Nanobody variants against a Roseobacteraceae sulfotransferase family protein

The surface this nanobody covers is a patch of helices, strands and loops on a sulfotransferase family protein from Roseobacteraceae. All structures and binding effects here are computed, and only experiments could confirm them.

Target sequence: MISHPHRTIFVHIPKCGGQSVEQAFLDDLGLDWGQRAPLMLGRNPSKAVGPPRLAHLSAAQYTRHHFVTDKMWDDYFTFTVVRDPVARAVSLFNHLRPVETLRAFVHDWLPAQFTRAPDDRSAKFHFVRPQVDFLAGDGGTLLPDRVFHLETLGRDWPALQNTANLGAPLPHRNRSVDGATRRDLADKDLDQIVVLYAKDFEAFGYTQDAGQPKRRLFPSFGKGA

Starting nanobody: ELQLVESGGGLVQAGGSLTVSCAASGFNVRNKAMGWSRQAPGKERELVAYIDVDGVTYYEDTVKGRFTISRDNAKNTLYLQMNSLKPEDTAMYYCARYRWGDWEPAYWGQGTQVTVSG

Backbone model:
């Protein structure tokens, strides 16, 4: 998402609560969801340069595919929302339903996407890939200025509002209780999710336990940093 | 395109005060993580003060209570106010911009020399 009035870019990782964030920016502009196209929230007309939905452009794709200049990226406030990788995997299953069972998703379908080459019509892999891959540049550094965690976004919302000059509150969206939950995962399913998304647990301070991530101070003070 | 220009360095007596400035161009300091690092002759560069995107400040233990990092959004400038200066504070002071999760800053200034005599 790009909001020029807010001088803000939001890297929307699939199934990390990003639609509620996008709705808040629309609300602040007096726009409804049907009027979202000015924020680059529509379909991508070209499959050769980015994902099918422009909302899911990775941080690097914004400049690489000329959606913004390097100057605009550096000047704008850039942020993302990350999610517990286990909860995200369950949300991906409930959204995509590519197979009937959560077990077949975790052990068969999802690993098959990870073995496809990134250049081989990998729109499905782009949607399910590790969250780090949306944020990393060519050197492996994270490109956004700020990473929020979905689990604490409600508490951190005033900080985001202040930094982005965003007046609107975070919209509350009720979730259906229909579909798979974290309780439907066996220990082997959890182990496989940890293997596939290991980068996300390390980078964002998540554990296998359903809990809030540990806050990290970056950069470190002192010698050898 | 992006530039960080430090200024305000000089010679100061021990126990004195000095403010160094970092004029930023090509981006807005208001919503960026930034810091001040220093390098004394023959030593590694060390982070001494940091301000995150939320405006929360952090300090190295030997400067805590003596140094203050701040932003002036109207001037697009980062400051380091240094009080109760000691000879061991003598260094080249560098302004830097950070991205989230980086150990190293994305951009450095050219530095400004601070020399504490006495």
């Amino acid at each position: 998402m790009i909001s020029h009035p807010h001088r803000t870019i939001f890297v929307h990782i699939p199934k990390c609560g990003g639609q509620s964030v996008e709705q808040a920016f629309l609300d602040d502009l007096g726009l409804d969801w049907g009027q979202r196209a000015p924020l680059m929230l529509g379909r991508n007309p070209s499959k050769a340069v980015g994902p099918p939905r422009l909302a899911h452009l990775s941080a690097a794709q914004y400049t690489r595919h000329h959606f913004v200049t390097d100057k605009m990226w550096d000047d704008y406030f850039t942020f993302t929302v990350v999610r517990d990788p286990v909860a995200r995997a369950v949300s991906l299953f409930n959204h995509l339903r590519p197979v009937e069972t959560l077990r077949a998703f975790v052990h068969d379908w999802l690993p098959a996407q990870f073995t496809r080459a990134p250049d081989d019509r990998s729109a499905k892999f782009h949607f399910v890939r590790p969250q780090v891959d949306f944020l990393a540049g060519d050197g492996g550094t994270l490109l956004p200025d700020r990473v929020f965690h979905l689990e604490t976004l409600g508490r951190d919302w005033p900080a985001l509002q202040n930094t982005a000059n965003l007046g609107a509150p975070l919209p509350h969206r009720n979730r259906s209780v229909d579909g798979a939950t974290r309780r439907d995962l066996a220990d082997k399913d959890l182990d496989q999710i940890v293997v596939l998304y290991a980068k996300d647990f390390e980078a964002f301070g998540y554990t296998q336990d359903a809990g809030q991530p540990k806050r990290r101070l970056f950069p470190s003070f002192g010698k050898g940093a | 395109e992006l530039q960080l220009v430090e200024s305000g360095g000089g010679l100061v007596q021990a126990g004195g005060s000095l403010t160094v400035s970092c004029a930023a161009s090509g981006f807005n300091v208001r919503n960026k993580a930034m810091g001040w690092s220093r390098q004394a002759p023959g030593k590694e560069r060390e982070l001494v003060a940091y301000i995150d995107v939320d405006g929360v400040t952090y300090y190295e233990d030997t400067v805590k209570g003596r140094f203050t990092i701040s932003r002036d959004n109207a001037k697009n400038t980062l400051y380091l106010q240094m009080n109760s200066l000691k000879p061991e504070d003598t260094a080249m002071y560098y302004c830097a911009r950070y991205r989230w999760g980086d150990w190293e800053p994305a951009y450095w200034g050219q530095g400004t020399q601070v020399t504490v005599s006495g």

Numbering runs sequentially along each chain rather than by an antibody scheme. Every substitution is made in the nanobody, on the current lead, meaning the best design so far.

Step 1. What does V53I do in CDR2, the second binding loop, when the starting design has no reliable placement on the target?

Result: Predicted affinity decreases, and Val53 stays. The variant cannot be placed reliably either, so no contacts explain the cost of the larger side chain.

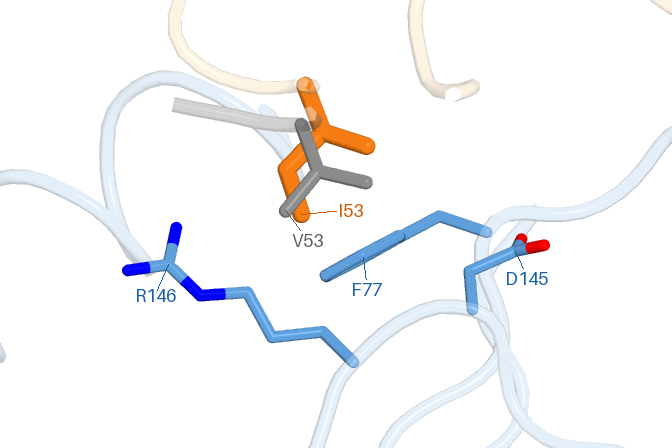
V53I, with the old side chain gray, the new one orange, and target Phe77, Asp145 and Arg146 blue. Each close-up shows one of several predicted models, with close polar atoms joined by dashes; the description keeps to bonds found in a majority of the models.

Step 2. How does Y58W fare in CDR2, where Tyr58 likewise has no assignable contacts?

Result: It scores above the start and becomes the current lead. The nanobody now has a defined placement, with Trp58 against target Phe221. Tryptophan may suit this loop better than tyrosine does.

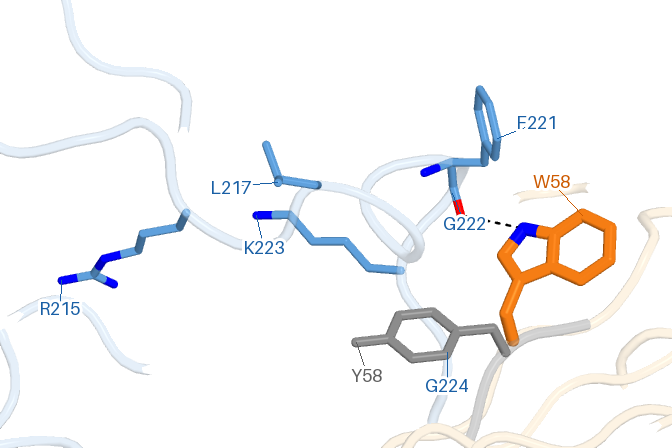
Y58W with target Arg215, Leu217 and Phe221.

Step 3. In CDR1, Lys32 hydrogen-bonds to the backbone of target Asp74 and Tyr76 and lies against Asp145, forming a salt bridge. What follows from K32N?

Result: Predicted affinity decreases sharply, so Lys32 stays. The variant has no dependable binding position. Asparagine is neutral and probably too short to reach these partners.

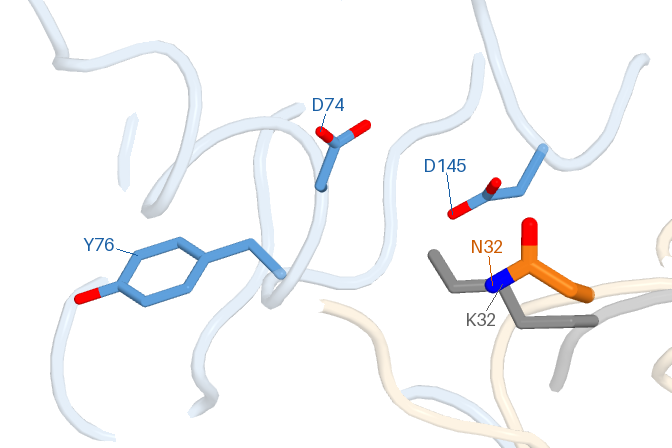
K32N overlaid on the earlier design's pose, with target Asp74, Tyr76 and Asp145.

Step 4. What happens with K32R, which puts another positive side chain where lysine pairs with target Asp145?

Result: The variant scores far below the current lead and is set aside. Its placement is uncertain. Charge alone seems insufficient, as arginine's broad, flat tip may not fit where lysine's compact amino group does.

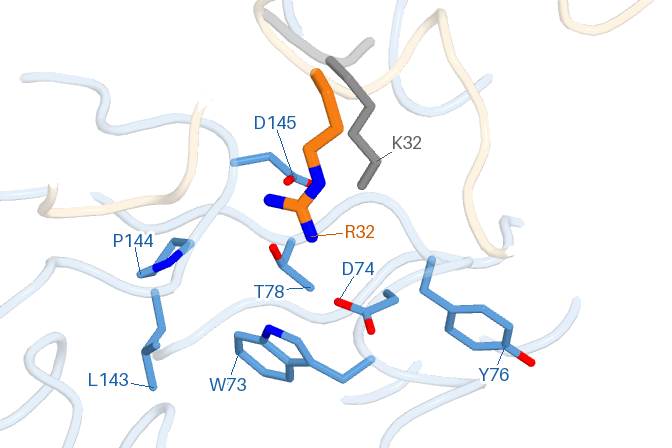
K32R overlaid on the earlier design's pose, with target Trp73, Asp74, Tyr76 and Asp145.

Step 5. Asp54 in CDR2 forms a salt bridge with target Arg146. How does D54L compare?

Result: It is expected to be a weaker binder, and Asp54 is kept. No clear binding arrangement emerges. Leucine is uncharged, so losing the ion pair is the likely cost.

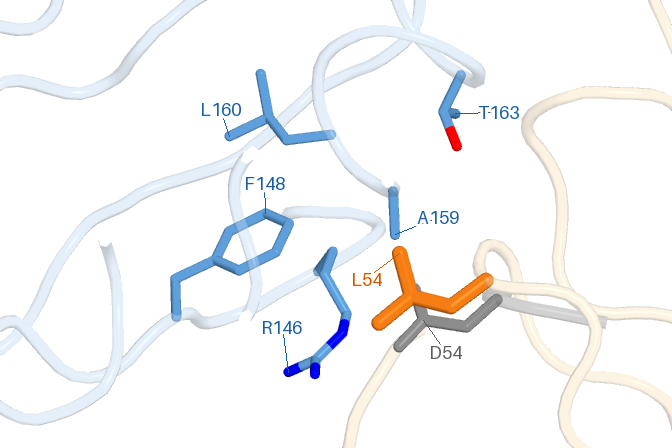
D54L with target Arg146, Phe148 and Thr163.

Step 6. What does K32S do, placing a small hydroxyl side chain where lysine meets target Asp74, Tyr76 and Asp145?

Result: Predicted affinity decreases greatly, and the current lead stands. The variant cannot be positioned with confidence. Serine can hydrogen-bond, but presumably lacks the reach and charge needed here.

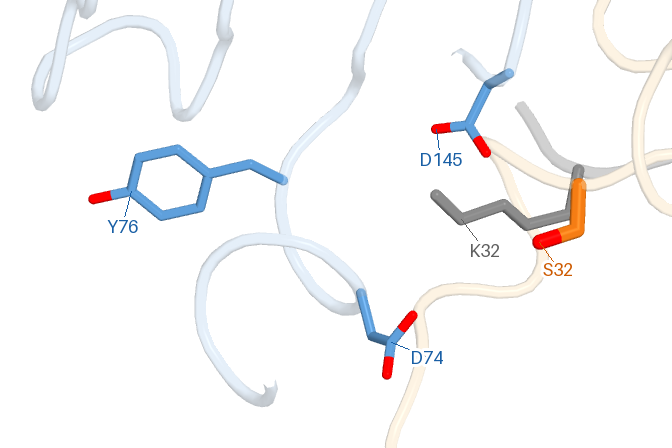
K32S overlaid on the earlier design's pose, with target Asp74, Tyr76 and Asp145.

Step 7. Asp102 in CDR3 only grazes target Thr141. What is the effect of D102S?

Result: This variant is expected to be a stronger binder and becomes the current lead, retaining Trp58. Ser102 makes no consistent contact with the target, so contacts do not explain the gain. Shedding a negative charge at the interface edge may help.

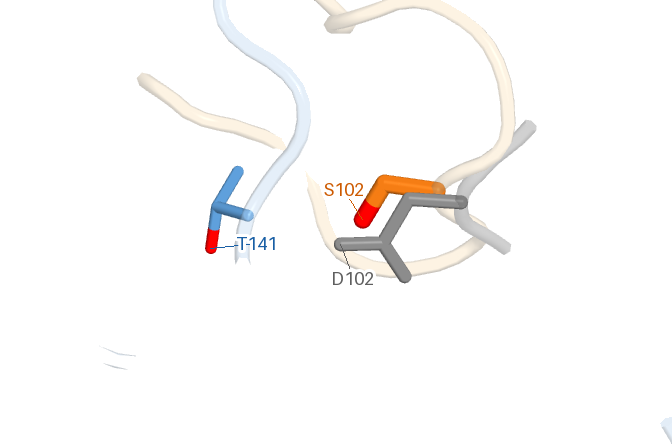
D102S with target Thr141.

Step 8. In the current lead, Trp58 rests against target Phe218. How does W58N fare?

Result: Predicted affinity is about unchanged, and Trp58 stays. Asn58 lies against target Phe218 and Phe221. Elsewhere, nanobody Tyr50 gains contact with target Pro219 and nanobody Tyr107 hydrogen-bonds to target Asp74, while Lys32 loses its bond to that aspartate's backbone. These shifts may balance out, and a large ring appears unnecessary at position 58.

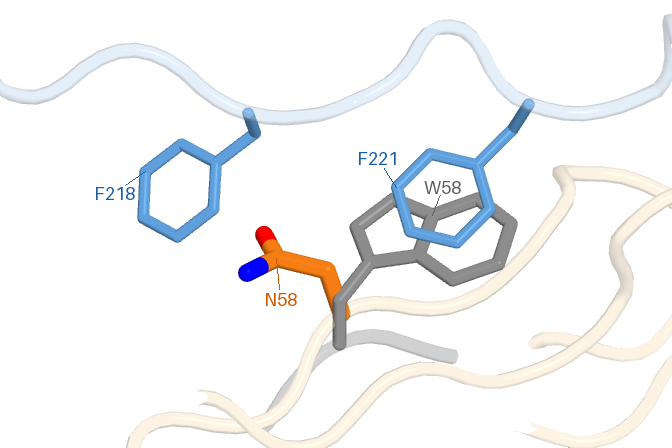
W58N with target Phe218 and Phe221.

Step 9. Asn31 in CDR1 sits against target Phe77. What comes of N31R?

Result: Predicted affinity increases greatly, and Arg31 joins Trp58 and Ser102 in the current lead. It contacts target Phe77 and Thr163, and hydrogen-bonds to Thr8 and the backbone of His6, Arg7 and Thr163. Its long stem probably delivers several hydrogen-bond donors to groups that asparagine cannot reach.

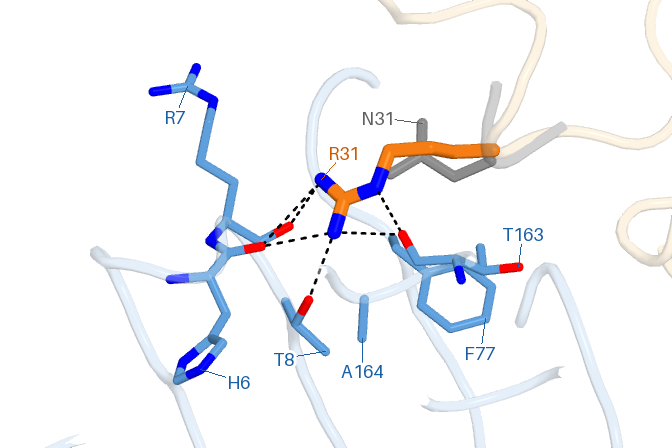
N31R with target His6, Arg7, Thr8, Phe77 and Thr163.

Step 10. How does R31M compare, putting methionine where arginine meets target His6, Arg7, Thr8, Phe77 and Thr163?

Result: It scores below the current lead, so Arg31 remains. Met31 still nestles against target Phe77 and Thr163 but makes none of the hydrogen bonds, which suggests that they supply part of arginine's advantage.

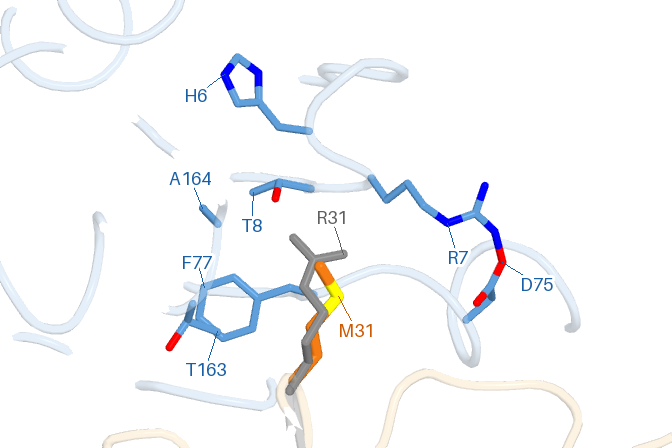
R31M with target His6, Arg7, Thr8, Phe77 and Thr163.

Step 11. With Arg31 next door, Lys32 still engages target Asp74, Tyr76 and Asp145. What does K32R do in this setting?

Result: A much weaker binder is expected, and lysine is retained. The placement again becomes uncertain, so the neighboring arginine apparently cannot offset a poor fit at position 32.

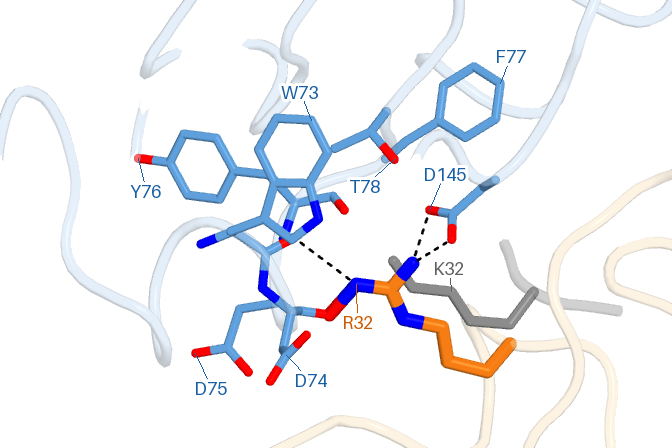
K32R with target Asp74, Tyr76, Phe77 and Asp145.

Step 12. Ser102 has no regular partner on the target. What happens when S102T adds a methyl group?

Result: The two designs score about level, and Ser102 stays. Thr102 just brushes target Pro219, probably too lightly to matter. Either small, neutral side chain seems acceptable.

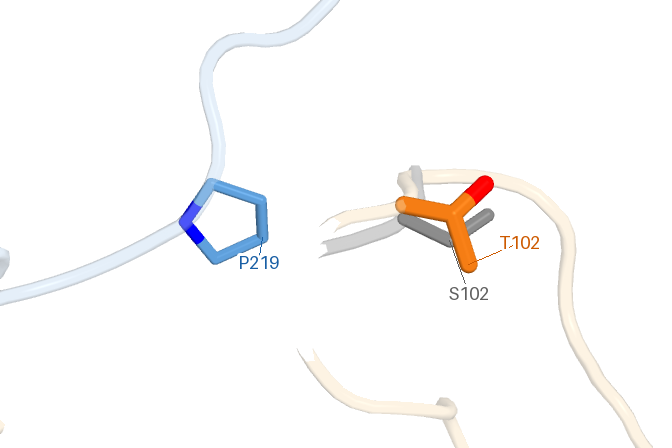
S102T with target Pro219.

Step 13. What follows from K32Y, which sets an aromatic ring where lysine bonds to target Asp74, Tyr76 and Asp145?

Result: It scores far below the current lead and is dropped. No trustworthy placement remains. Tyrosine cannot form the salt bridge, and its rigid ring may crowd the site.

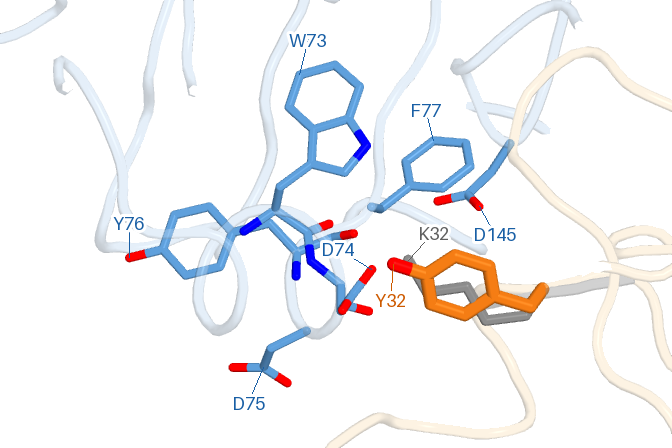
K32Y overlaid on the earlier design's pose, with target Asp74, Tyr76 and Asp145.

Step 14. Phe27 in CDR1 makes glancing contact with target Asp74 and Asp75. How does F27Y fare?

Result: Predicted affinity decreases, so Phe27 is kept. Tyr27 skims the same aspartates, and nanobody Trp100 gains a backbone-to-backbone hydrogen bond with target Pro144. These contacts do not account for the decline.

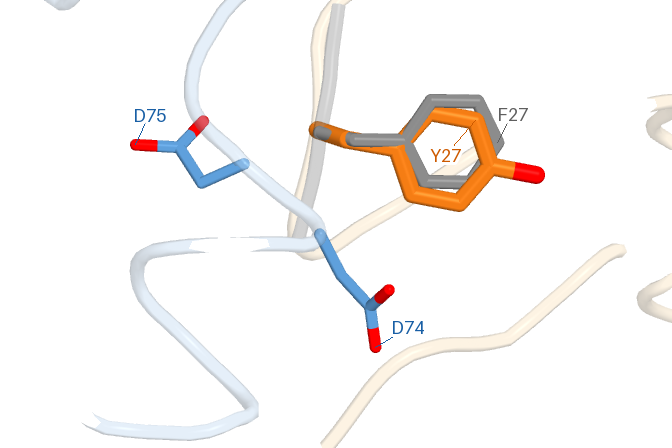
F27Y with target Asp74 and Asp75.

Step 15. Tyr50 in CDR2 leans on target Phe218. What is the effect of Y50L?

Result: Predicted affinity holds roughly steady, and Tyr50 stays. Leu50 also meets target Phe218, suggesting that a nonaromatic, hydrophobic side chain can serve here. Nanobody Asp54 gains a salt bridge with target Arg215, and nanobody Arg97 settles against target Asp74, which may also compensate.

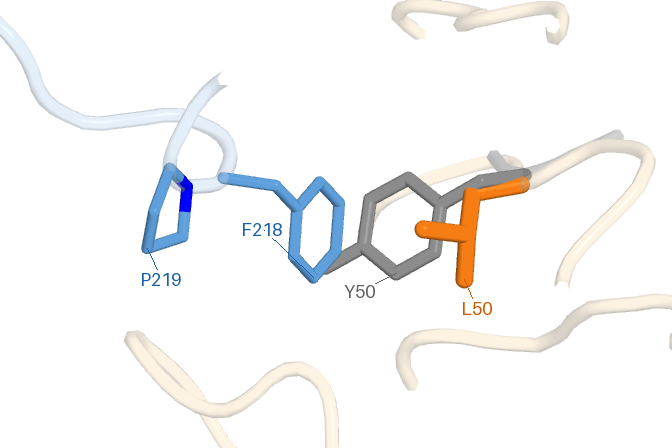
Y50L with target Phe218 and Pro219.

The best design overall is the one from step 9, carrying N31R, Y58W and D102S. It is expected to be a much stronger binder than the start, and its interface is modelled with confidence.

Final nanobody: ELQLVESGGGLVQAGGSLTVSCAASGFNVRRKAMGWSRQAPGKERELVAYIDVDGVTWYEDTVKGRFTISRDNAKNTLYLQMNSLKPEDTAMYYCARYRWGSWEPAYWGQGTQVTVSG

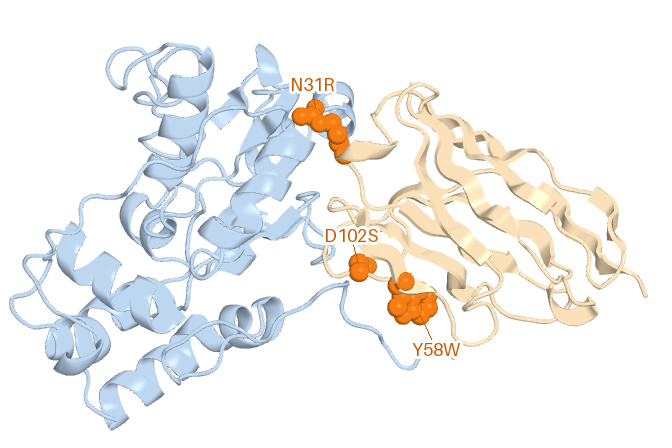
The whole final complex, with the target pale blue, the nanobody pale orange, and side chains that differ from the start as orange spheres.

Against this target, the predictions favor two particular positive side chains in CDR1. Position 32 needs lysine, which joins target Asp145 to the backbone of Asp74 and Tyr76. Position 31 does best with arginine, which lies against target Phe77 and hydrogen-bonds to His6, Arg7, Thr8 and Thr163. In CDR2, they favor aspartate at 54, opposite target Arg146, and compact valine at 53, against target Phe77, Asp145 and Thr163.

CDR3 adds contacts that no substitution tests: Arg97 pairs with target Asp145, Trp100 sits among target Leu142, Arg146, Val147 and Phe204, and Trp103 meets target Phe221. The predictions leave more freedom elsewhere in the nanobody, accepting tyrosine or leucine at 50, tryptophan or asparagine at 58, and serine or threonine at 102. They disfavor tyrosine at 27 or 58, isoleucine at 53, leucine at 54, aspartate at 102, losing arginine's hydrogen bonds at 31 and, most consistently, every tested replacement of Lys32.